# Mutations in a nanobody directed at an Amanita muscaria DRBM domain-containing protein

Target, the DRBM domain-containing protein of Amanita muscaria: MSSQDQQQNQAQQVEHNRMWLNNFVQGRQLGNITYNDEENLQEQTWTATVQLNGTNIGTGQAGSKKGARENAAREGLAFLQSQHGN

Starting nanobody, numbered sequentially along the chain: EVQLVESGGGLVQPGGSLRLSCAASGRLSGITNMGWYRQAPGKGRELVAGITVRIDSAGYADSVKGRFTISRDNAKNTLYLQMNSLRPEDTAVYYCAFLKALGGGYPGDYEVYWGQGTLVTVSS

Predicted starting complex, target first:
Amino acid sequence: MSSQDQQQNQAQQVEHNRMWLNNFVQGRQLGNITYNDEENLQEQTWTATVQLNGTNIGTGQAGSKKGARENAAREGLAFLQSQHGN
Amino acid sequence: EVQLVESGGGLVQPGGSLRLSCAASGRLSGITNMGWYRQAPGKGRELVAGITVRIDSAGYADSVKGRFTISRDNAKNTLYLQMNSLRPEDTAVYYCAFLKALGGGYPGDYEVYWGQGTLVTVSS
């Protein structure tokens, strides 16, 4: 196992907004994260809504369900970081 | 840039109701999220209700679901929190918060704006 493999894994984790959001919430014991996904067939896009304990904290759109969830998590993390620290 | 002013707090008996208002002014383009937080003495801020603007959909923390209703009046740029069946544990300073996306809809930088807070006391 090379140092480059470990750094690539760490960089992928840093670029994963869903994991960052989950780690932020769990590390501060804020509760549970859930997602709701909705497809727009006319635009061929997905919209995801992310919730903390049922409260909406972000939305995101992308061409895939996974990408929409990543964008929603980025917005949700921004919303929470301003209230719960950096 | 964005100013938020809460009102509607006060002293109320358990089982009572209050309606909080959050009047927004300034440069309101780009708002993506709106929410109500509360902070009881000695505790951190807790998000109790939120609206995502893209889908105009509300969600609630389990502790207030069925008792609190978040809503907005876009003509007045005002966010509301209707609080029914109030309990002593709902005692807190309530803050509204707006999340604004920077850069014309690109999901990058955000700014959060807060009001000054309004005190709700639920006591016998």

All structures and binding effects described here are computed predictions, not experimental findings.

## p.Thr32Val

Binder Thr32, in CDR1, grazes Glu75 on a target helix. Versus the starting design, p.Thr32Val is predicted to bind about equally well and is not retained. Valine packs against Glu75, while binder Thr52 gains a hydrogen bond to target Asn56 and binder Leu47 leaves target Phe79. These changes may offset one another.

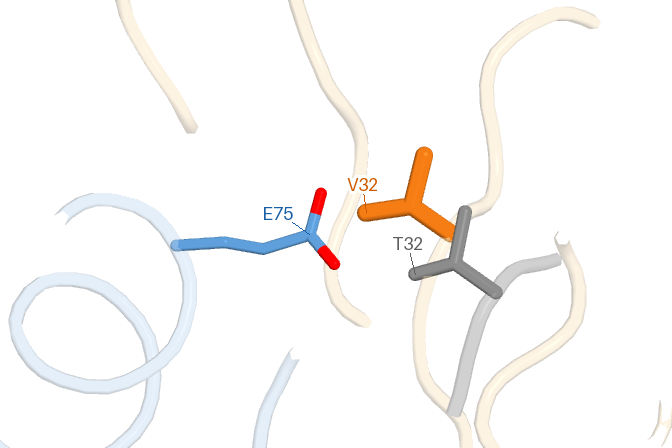
Close-up of p.Thr32Val with target Glu75, showing the old side chain in gray, the new in orange and the target in blue. Only one of the repeated predictions is pictured each time, with dashes for its possible hydrogen bonds; some don't hold up in repeat predictions, and the text doesn't count them.

## p.Ile55Leu

Binder Ile55, in CDR2, rests on target strand residues Thr49 and Thr59. In this mutant, p.Ile55Leu lowers predicted affinity. No reliable binding arrangement emerges. Since the residues are isomers, the position of the branch probably matters more than hydrophobicity.

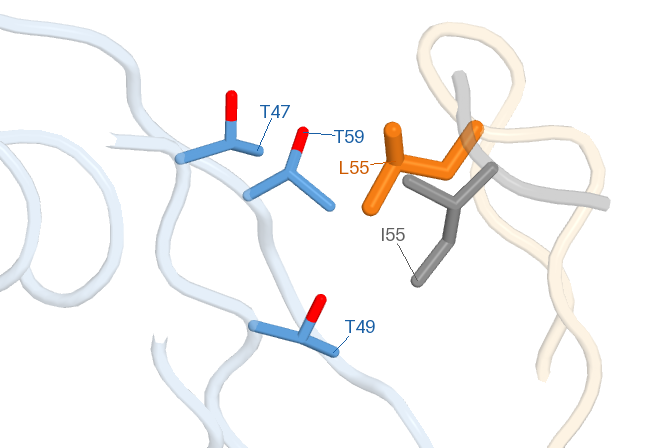
p.Ile55Leu with target Thr47, Thr49 and Thr59.

## p.Leu99Met

Binder Leu99, in CDR3, lies against target Glu75 and Phe79. When p.Leu99Met is introduced, modelled binding worsens. The mutant's placement is uncertain; methionine's longer reach may be hard to accommodate against the helix.

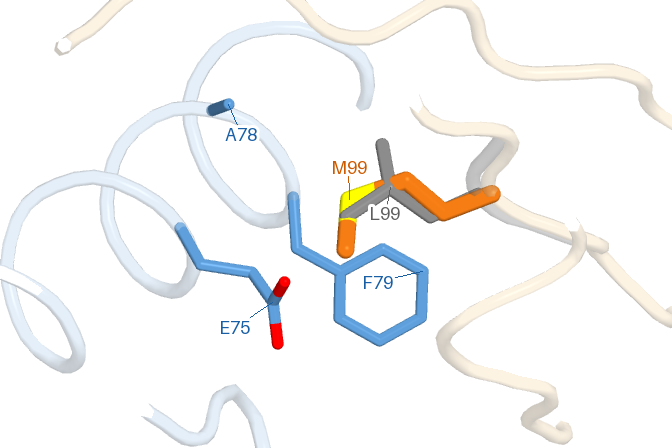
p.Leu99Met overlaid on the earlier pose, with target Glu75, Ala78 and Phe79.

## p.Arg54Ser

Binder Arg54, in CDR2, both packs against and hydrogen-bonds to target Thr59 and Gln61. Introduced into the starting design, p.Arg54Ser produces a predicted loss in binding. The complex is poorly defined, and serine is presumably too short to reach arginine's partners.

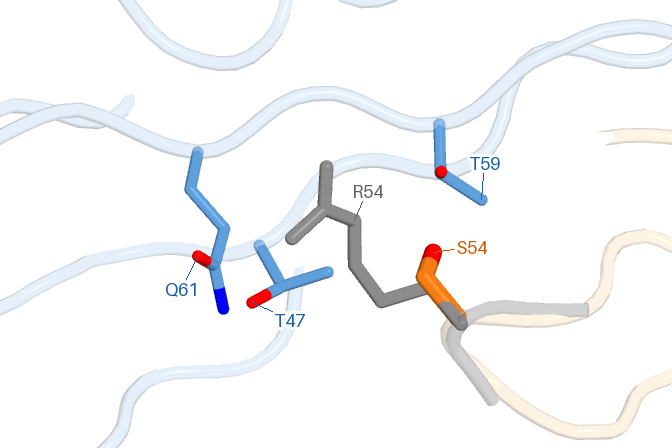
p.Arg54Ser overlaid on the earlier pose, with target Thr47, Thr59 and Gln61.

## p.Thr52Asn

Binder Thr52, in CDR2, sits on the target strand at Asn56, Gly58 and Thr59. The computed verdict on p.Thr52Asn is an impaired binder. No dependable pose is found, possibly because the amide is partly buried without suitable hydrogen-bonding partners.

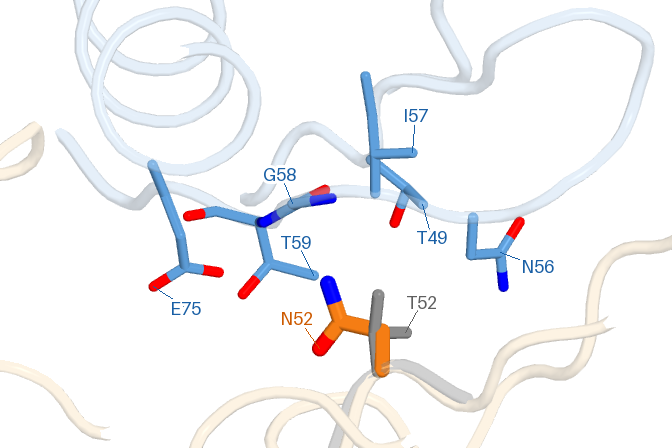
p.Thr52Asn overlaid on the earlier pose, with target Thr49, Asn56 to Thr59, and Glu75.

## p.Ala58Lys and p.Tyr110Gln

Binder Ala58, in CDR2, brushes target Asn56, while Tyr110, in CDR3, covers target Glu75 and Ala78. Together, p.Ala58Lys and p.Tyr110Gln tend to worsen predicted binding. The mutant has no convincing placement. Either the added long, charged side chain or the lost aromatic ring could be responsible.

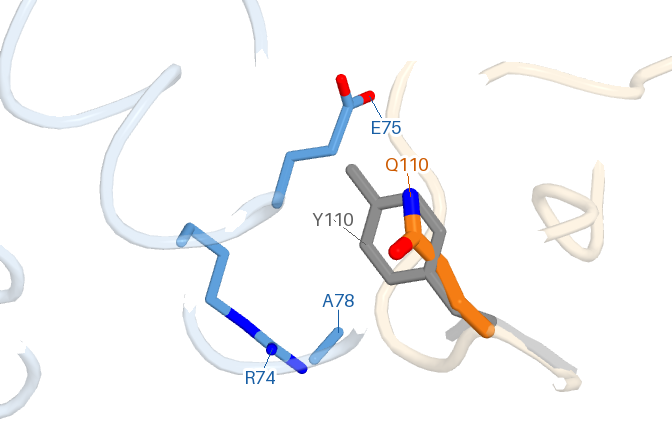
p.Tyr110Gln overlaid on the earlier pose, with target Arg74, Glu75 and Ala78.

## p.Tyr110Gly

Here only binder Tyr110, which contacts target Glu75 and Ala78, changes. Versus the starting design, p.Tyr110Gly is predicted to bind worse. Its position on the target is unresolved, suggesting that the broad ring helps seat CDR3 on the helix.

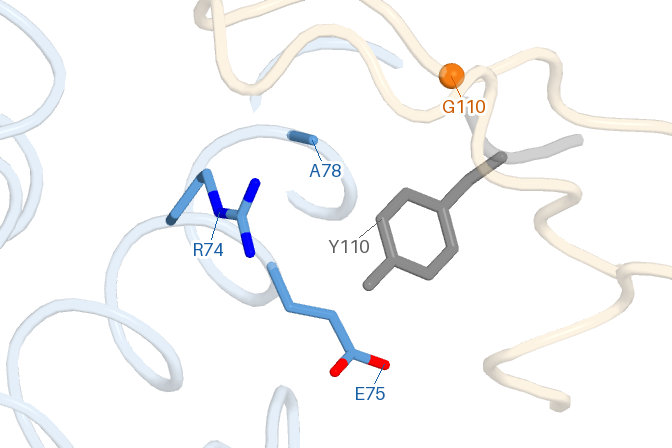
p.Tyr110Gly with target Arg74, Glu75 and Ala78.

## p.Thr52Ser

This mutation removes a methyl group from binder Thr52, beside target Asn56, Gly58 and Thr59. In the model, p.Thr52Ser makes the binder much stickier toward the target, and it is carried forward.

Ser52 and the backbone of binder Gly59 hydrogen-bond to target Asn56. Binder Asn33 shifts its hydrogen bond from the backbone of target Ile57 to that of Asn56 and packs against Ile57 instead of Phe79, while binder Arg54 stops packing on target Thr59. Removing the branch next to the backbone may let CDR2 settle more comfortably on the strand.

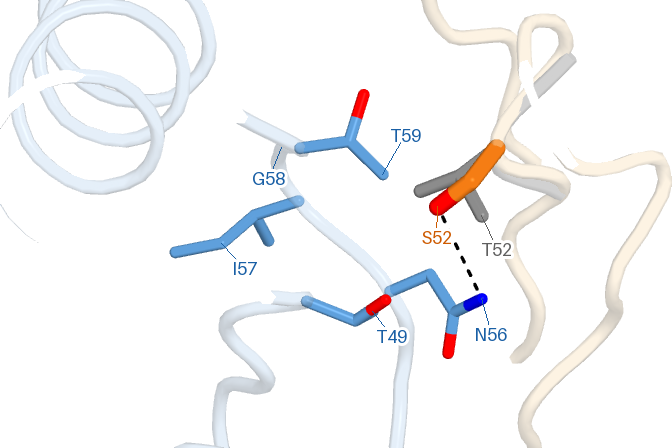
p.Thr52Ser with target Thr49 and Asn56 to Thr59.

## p.Tyr110Leu and p.Val112Ile

In CDR3, binder Tyr110 meets target Glu75 and Ala78, and Val112 meets target Ser82. When p.Tyr110Leu and p.Val112Ile are combined, modelled binding falls far below that of the best design so far. No trustworthy complex results. Loss of the ring and crowding near Ser82 are both plausible causes.

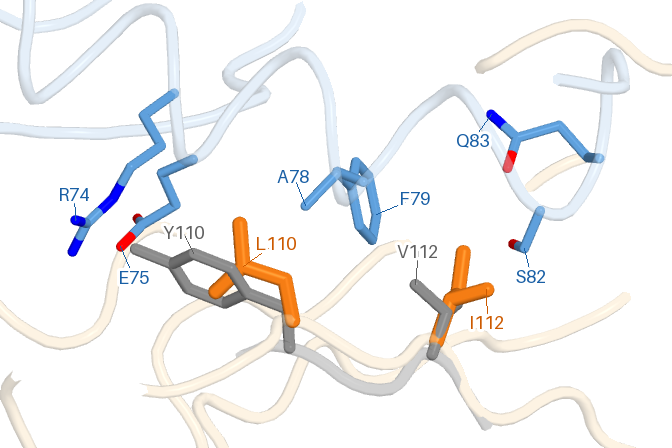
p.Tyr110Leu and p.Val112Ile overlaid on the earlier pose, with target Arg74, Glu75, Ala78, Phe79, Ser82 and Gln83.

## p.Ile55Leu in the Ser52 background

Binder Ile55 still contacts target Thr49 and Thr59. Introduced into the best design so far, p.Ile55Leu produces a large predicted loss in binding. The pose is again uncertain, reinforcing the inference that isoleucine's shape suits these threonines.

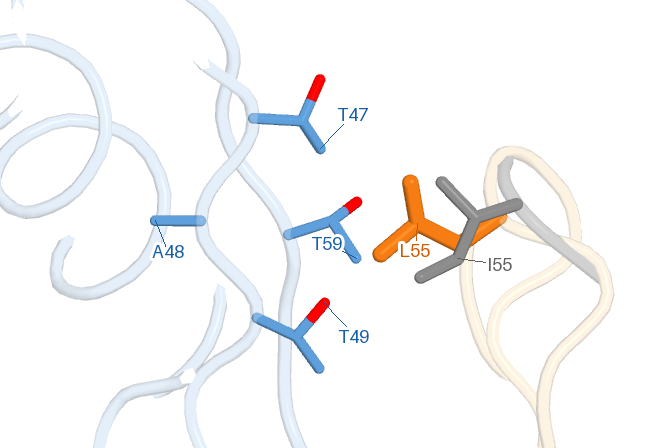
p.Ile55Leu overlaid on the earlier pose, with target Thr47, Ala48, Thr49 and Thr59.

## p.Gly35Arg

Binder Gly35, in CDR1, makes only glancing contact with target Phe79. The computed verdict on p.Gly35Arg is a severely impaired binder. The mutant cannot be placed reliably; a large, charged side chain probably has no room beside the phenyl ring.

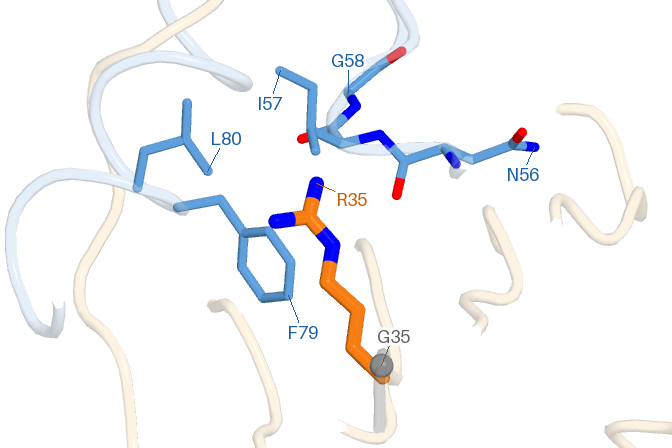
p.Gly35Arg overlaid on the earlier pose, with target Asn56, Ile57, Gly58, Phe79 and Leu80.

## p.Val112Gly

Binder Val112 leans on Ser82 of the target helix. Its mutation, p.Val112Gly, tends to improve predicted binding and joins p.Thr52Ser in the best design so far.

Glycine scarcely reaches Ser82. Binder Asn33 returns to target Phe79, giving up its packing on Ile57 and its hydrogen bond to the Asn56 backbone, and binder Thr32 trades a hydrogen bond to target Glu75 for packing. These exchanges do not clearly explain the gain, though reduced bulk or added flexibility may help CDR3 fit.

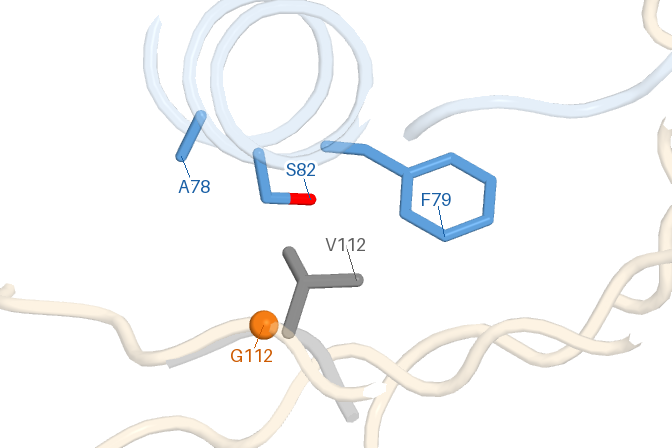
p.Val112Gly with target Ala78, Phe79 and Ser82.

## p.Leu99Phe

Binder Leu99 now touches target Glu75, Ala78 and Phe79. Versus the best design so far, p.Leu99Phe is predicted to bind much worse. No well-defined pose remains. As with methionine, the space beside the helix seems unable to take a side chain that extends beyond leucine.

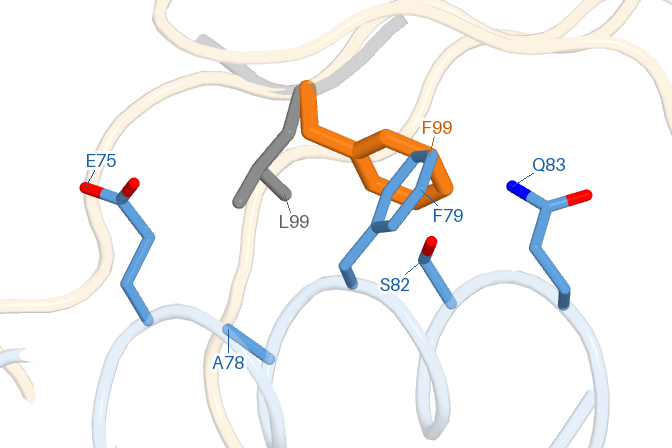
p.Leu99Phe overlaid on the earlier pose, with target Glu75, Ala78, Phe79, Ser82 and Gln83.

## p.Thr32Leu

Binder Thr32 now packs against target Glu75. In this mutant, p.Thr32Leu lowers predicted affinity. Leucine keeps that contact, and binder Asn33 regains its interactions with target Asn56 and Ile57, but binder Tyr110 loses a hydrogen bond to Glu75. Since threonine-sized valine was tolerated earlier, leucine's extra bulk may disturb the glutamate's surroundings.

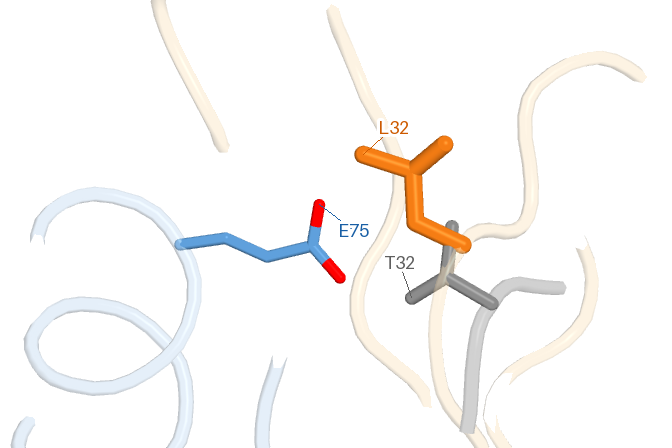
p.Thr32Leu with target Glu75.

## p.Asn33Gly

Binder Asn33, in CDR1, hydrogen-bonds to target Glu75 and rests against Phe79. With p.Asn33Gly, modelled binding worsens sharply. The arrangement becomes unreliable, probably because glycine supplies neither the amide nor the packing surface.

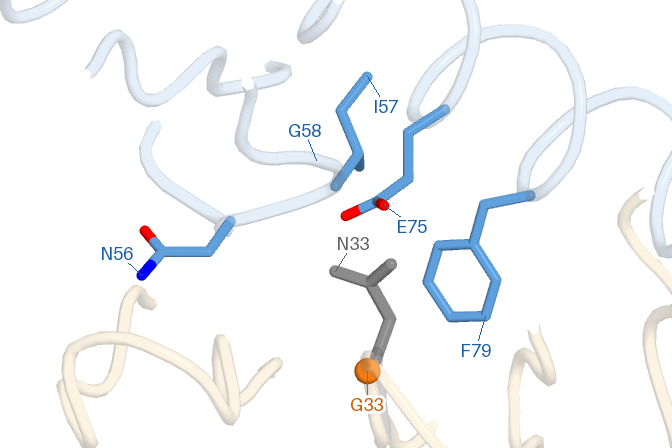
p.Asn33Gly overlaid on the earlier pose, with target Asn56, Ile57, Gly58, Glu75 and Phe79.

## p.Ala97Trp

Binder Ala97, at the base of CDR3, contacts target Phe79 and Gln83. Introduced into the best design so far, p.Ala97Trp produces a predicted loss in binding.

Tryptophan keeps only Phe79. Binder Thr32 recovers its hydrogen bond to target Glu75, but binder Asn33, Ile55 and Leu99 lose their packing on target Phe79, Thr49 and Ala78, respectively. The bulky indole may wedge the surfaces apart.

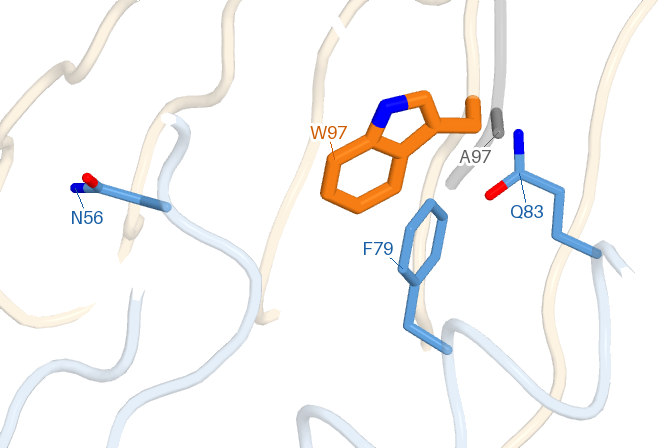
p.Ala97Trp with target Asn56, Phe79 and Gln83.

## p.Ser52Leu and p.Leu99Gly

Binder Ser52 hydrogen-bonds to target Asn56, while binder Leu99 lies on target Glu75, Ala78 and Phe79. The computed verdict on p.Ser52Leu with p.Leu99Gly is an improved binder, and both are retained.

Leu52 spreads over target Thr49, Asn56, Ile57, Gly58 and Thr59, whereas Gly99 only skims Phe79. Binder Tyr37 gains packing and a hydrogen bond with target His84, and binder Arg54 bonds to the target Thr59 backbone. Binder Thr32, Leu47 and Ile55 release target Glu75, Phe79 and Thr49, respectively.

Leucine, like serine, lacks threonine's branch next to the backbone, and it has no amide to bury as asparagine does. Glycine may meanwhile make room at the helix. Neither mutation is tested alone, so the credit cannot be divided.

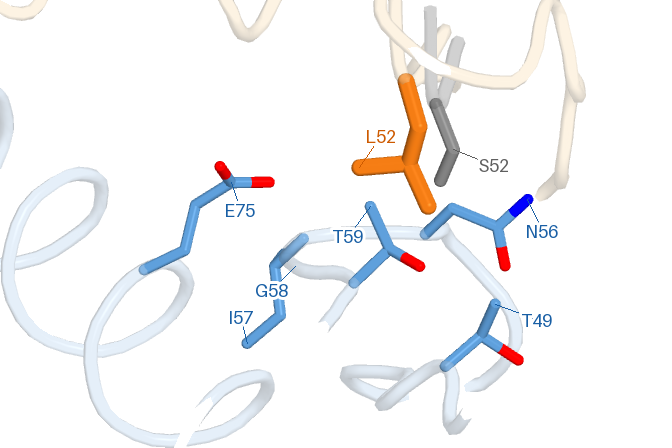
p.Ser52Leu with target Thr49, Asn56 to Thr59, and Glu75.

## What the predictions favor

The best design overall carries p.Thr52Leu, p.Leu99Gly and p.Val112Gly relative to the start, and is predicted to bind far better, with a confidently modelled interface.

Final sequence: EVQLVESGGGLVQPGGSLRLSCAASGRLSGITNMGWYRQAPGKGRELVAGILVRIDSAGYADSVKGRFTISRDNAKNTLYLQMNSLRPEDTAVYYCAFGKALGGGYPGDYEGYWGQGTLVTVSS

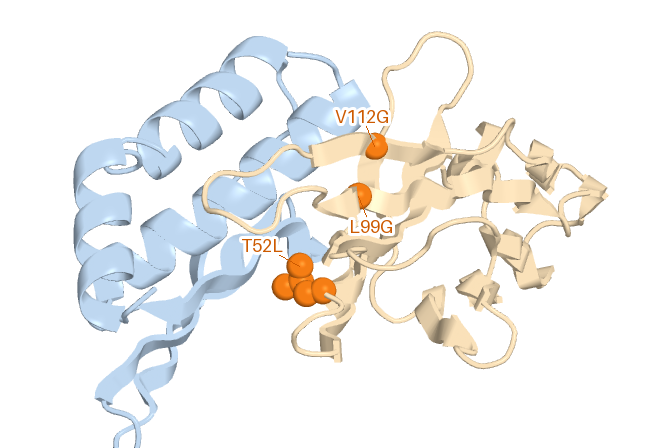
The whole final complex, with the target pale blue, the binder pale orange and side chains that differ from the start as orange spheres.

Along the target strands, the predictions favor isoleucine at binder position 55 and, at 52, either serine or leucine, the latter tested only with Gly99. Position 54 suits a long, positive arginine, which in the final design bonds to the target Thr59 backbone and forms a salt bridge with Glu75. Binder Ser57 hydrogen-bonds to target Asn56, and the backbones of binder Tyr60 and Asp62 pair with target Gly54 and Asn53.

At the helix, they favor keeping the amide of binder Asn33, which packs on target Phe79 and bonds to the Ile57 backbone, and the ring of binder Tyr110, which covers target Ala78, Phe79 and Ser82. Framework Tyr37 and Trp114 add aromatic packing on target Gln83. Small residues suit binder positions 35, 97 and 112, and also 99 alongside Leu52.

The changes to avoid are added bulk at binder positions 32, 35, 97 and 99, asparagine at 52, leucine at 55, and truncation of Asn33, Arg54 or Tyr110.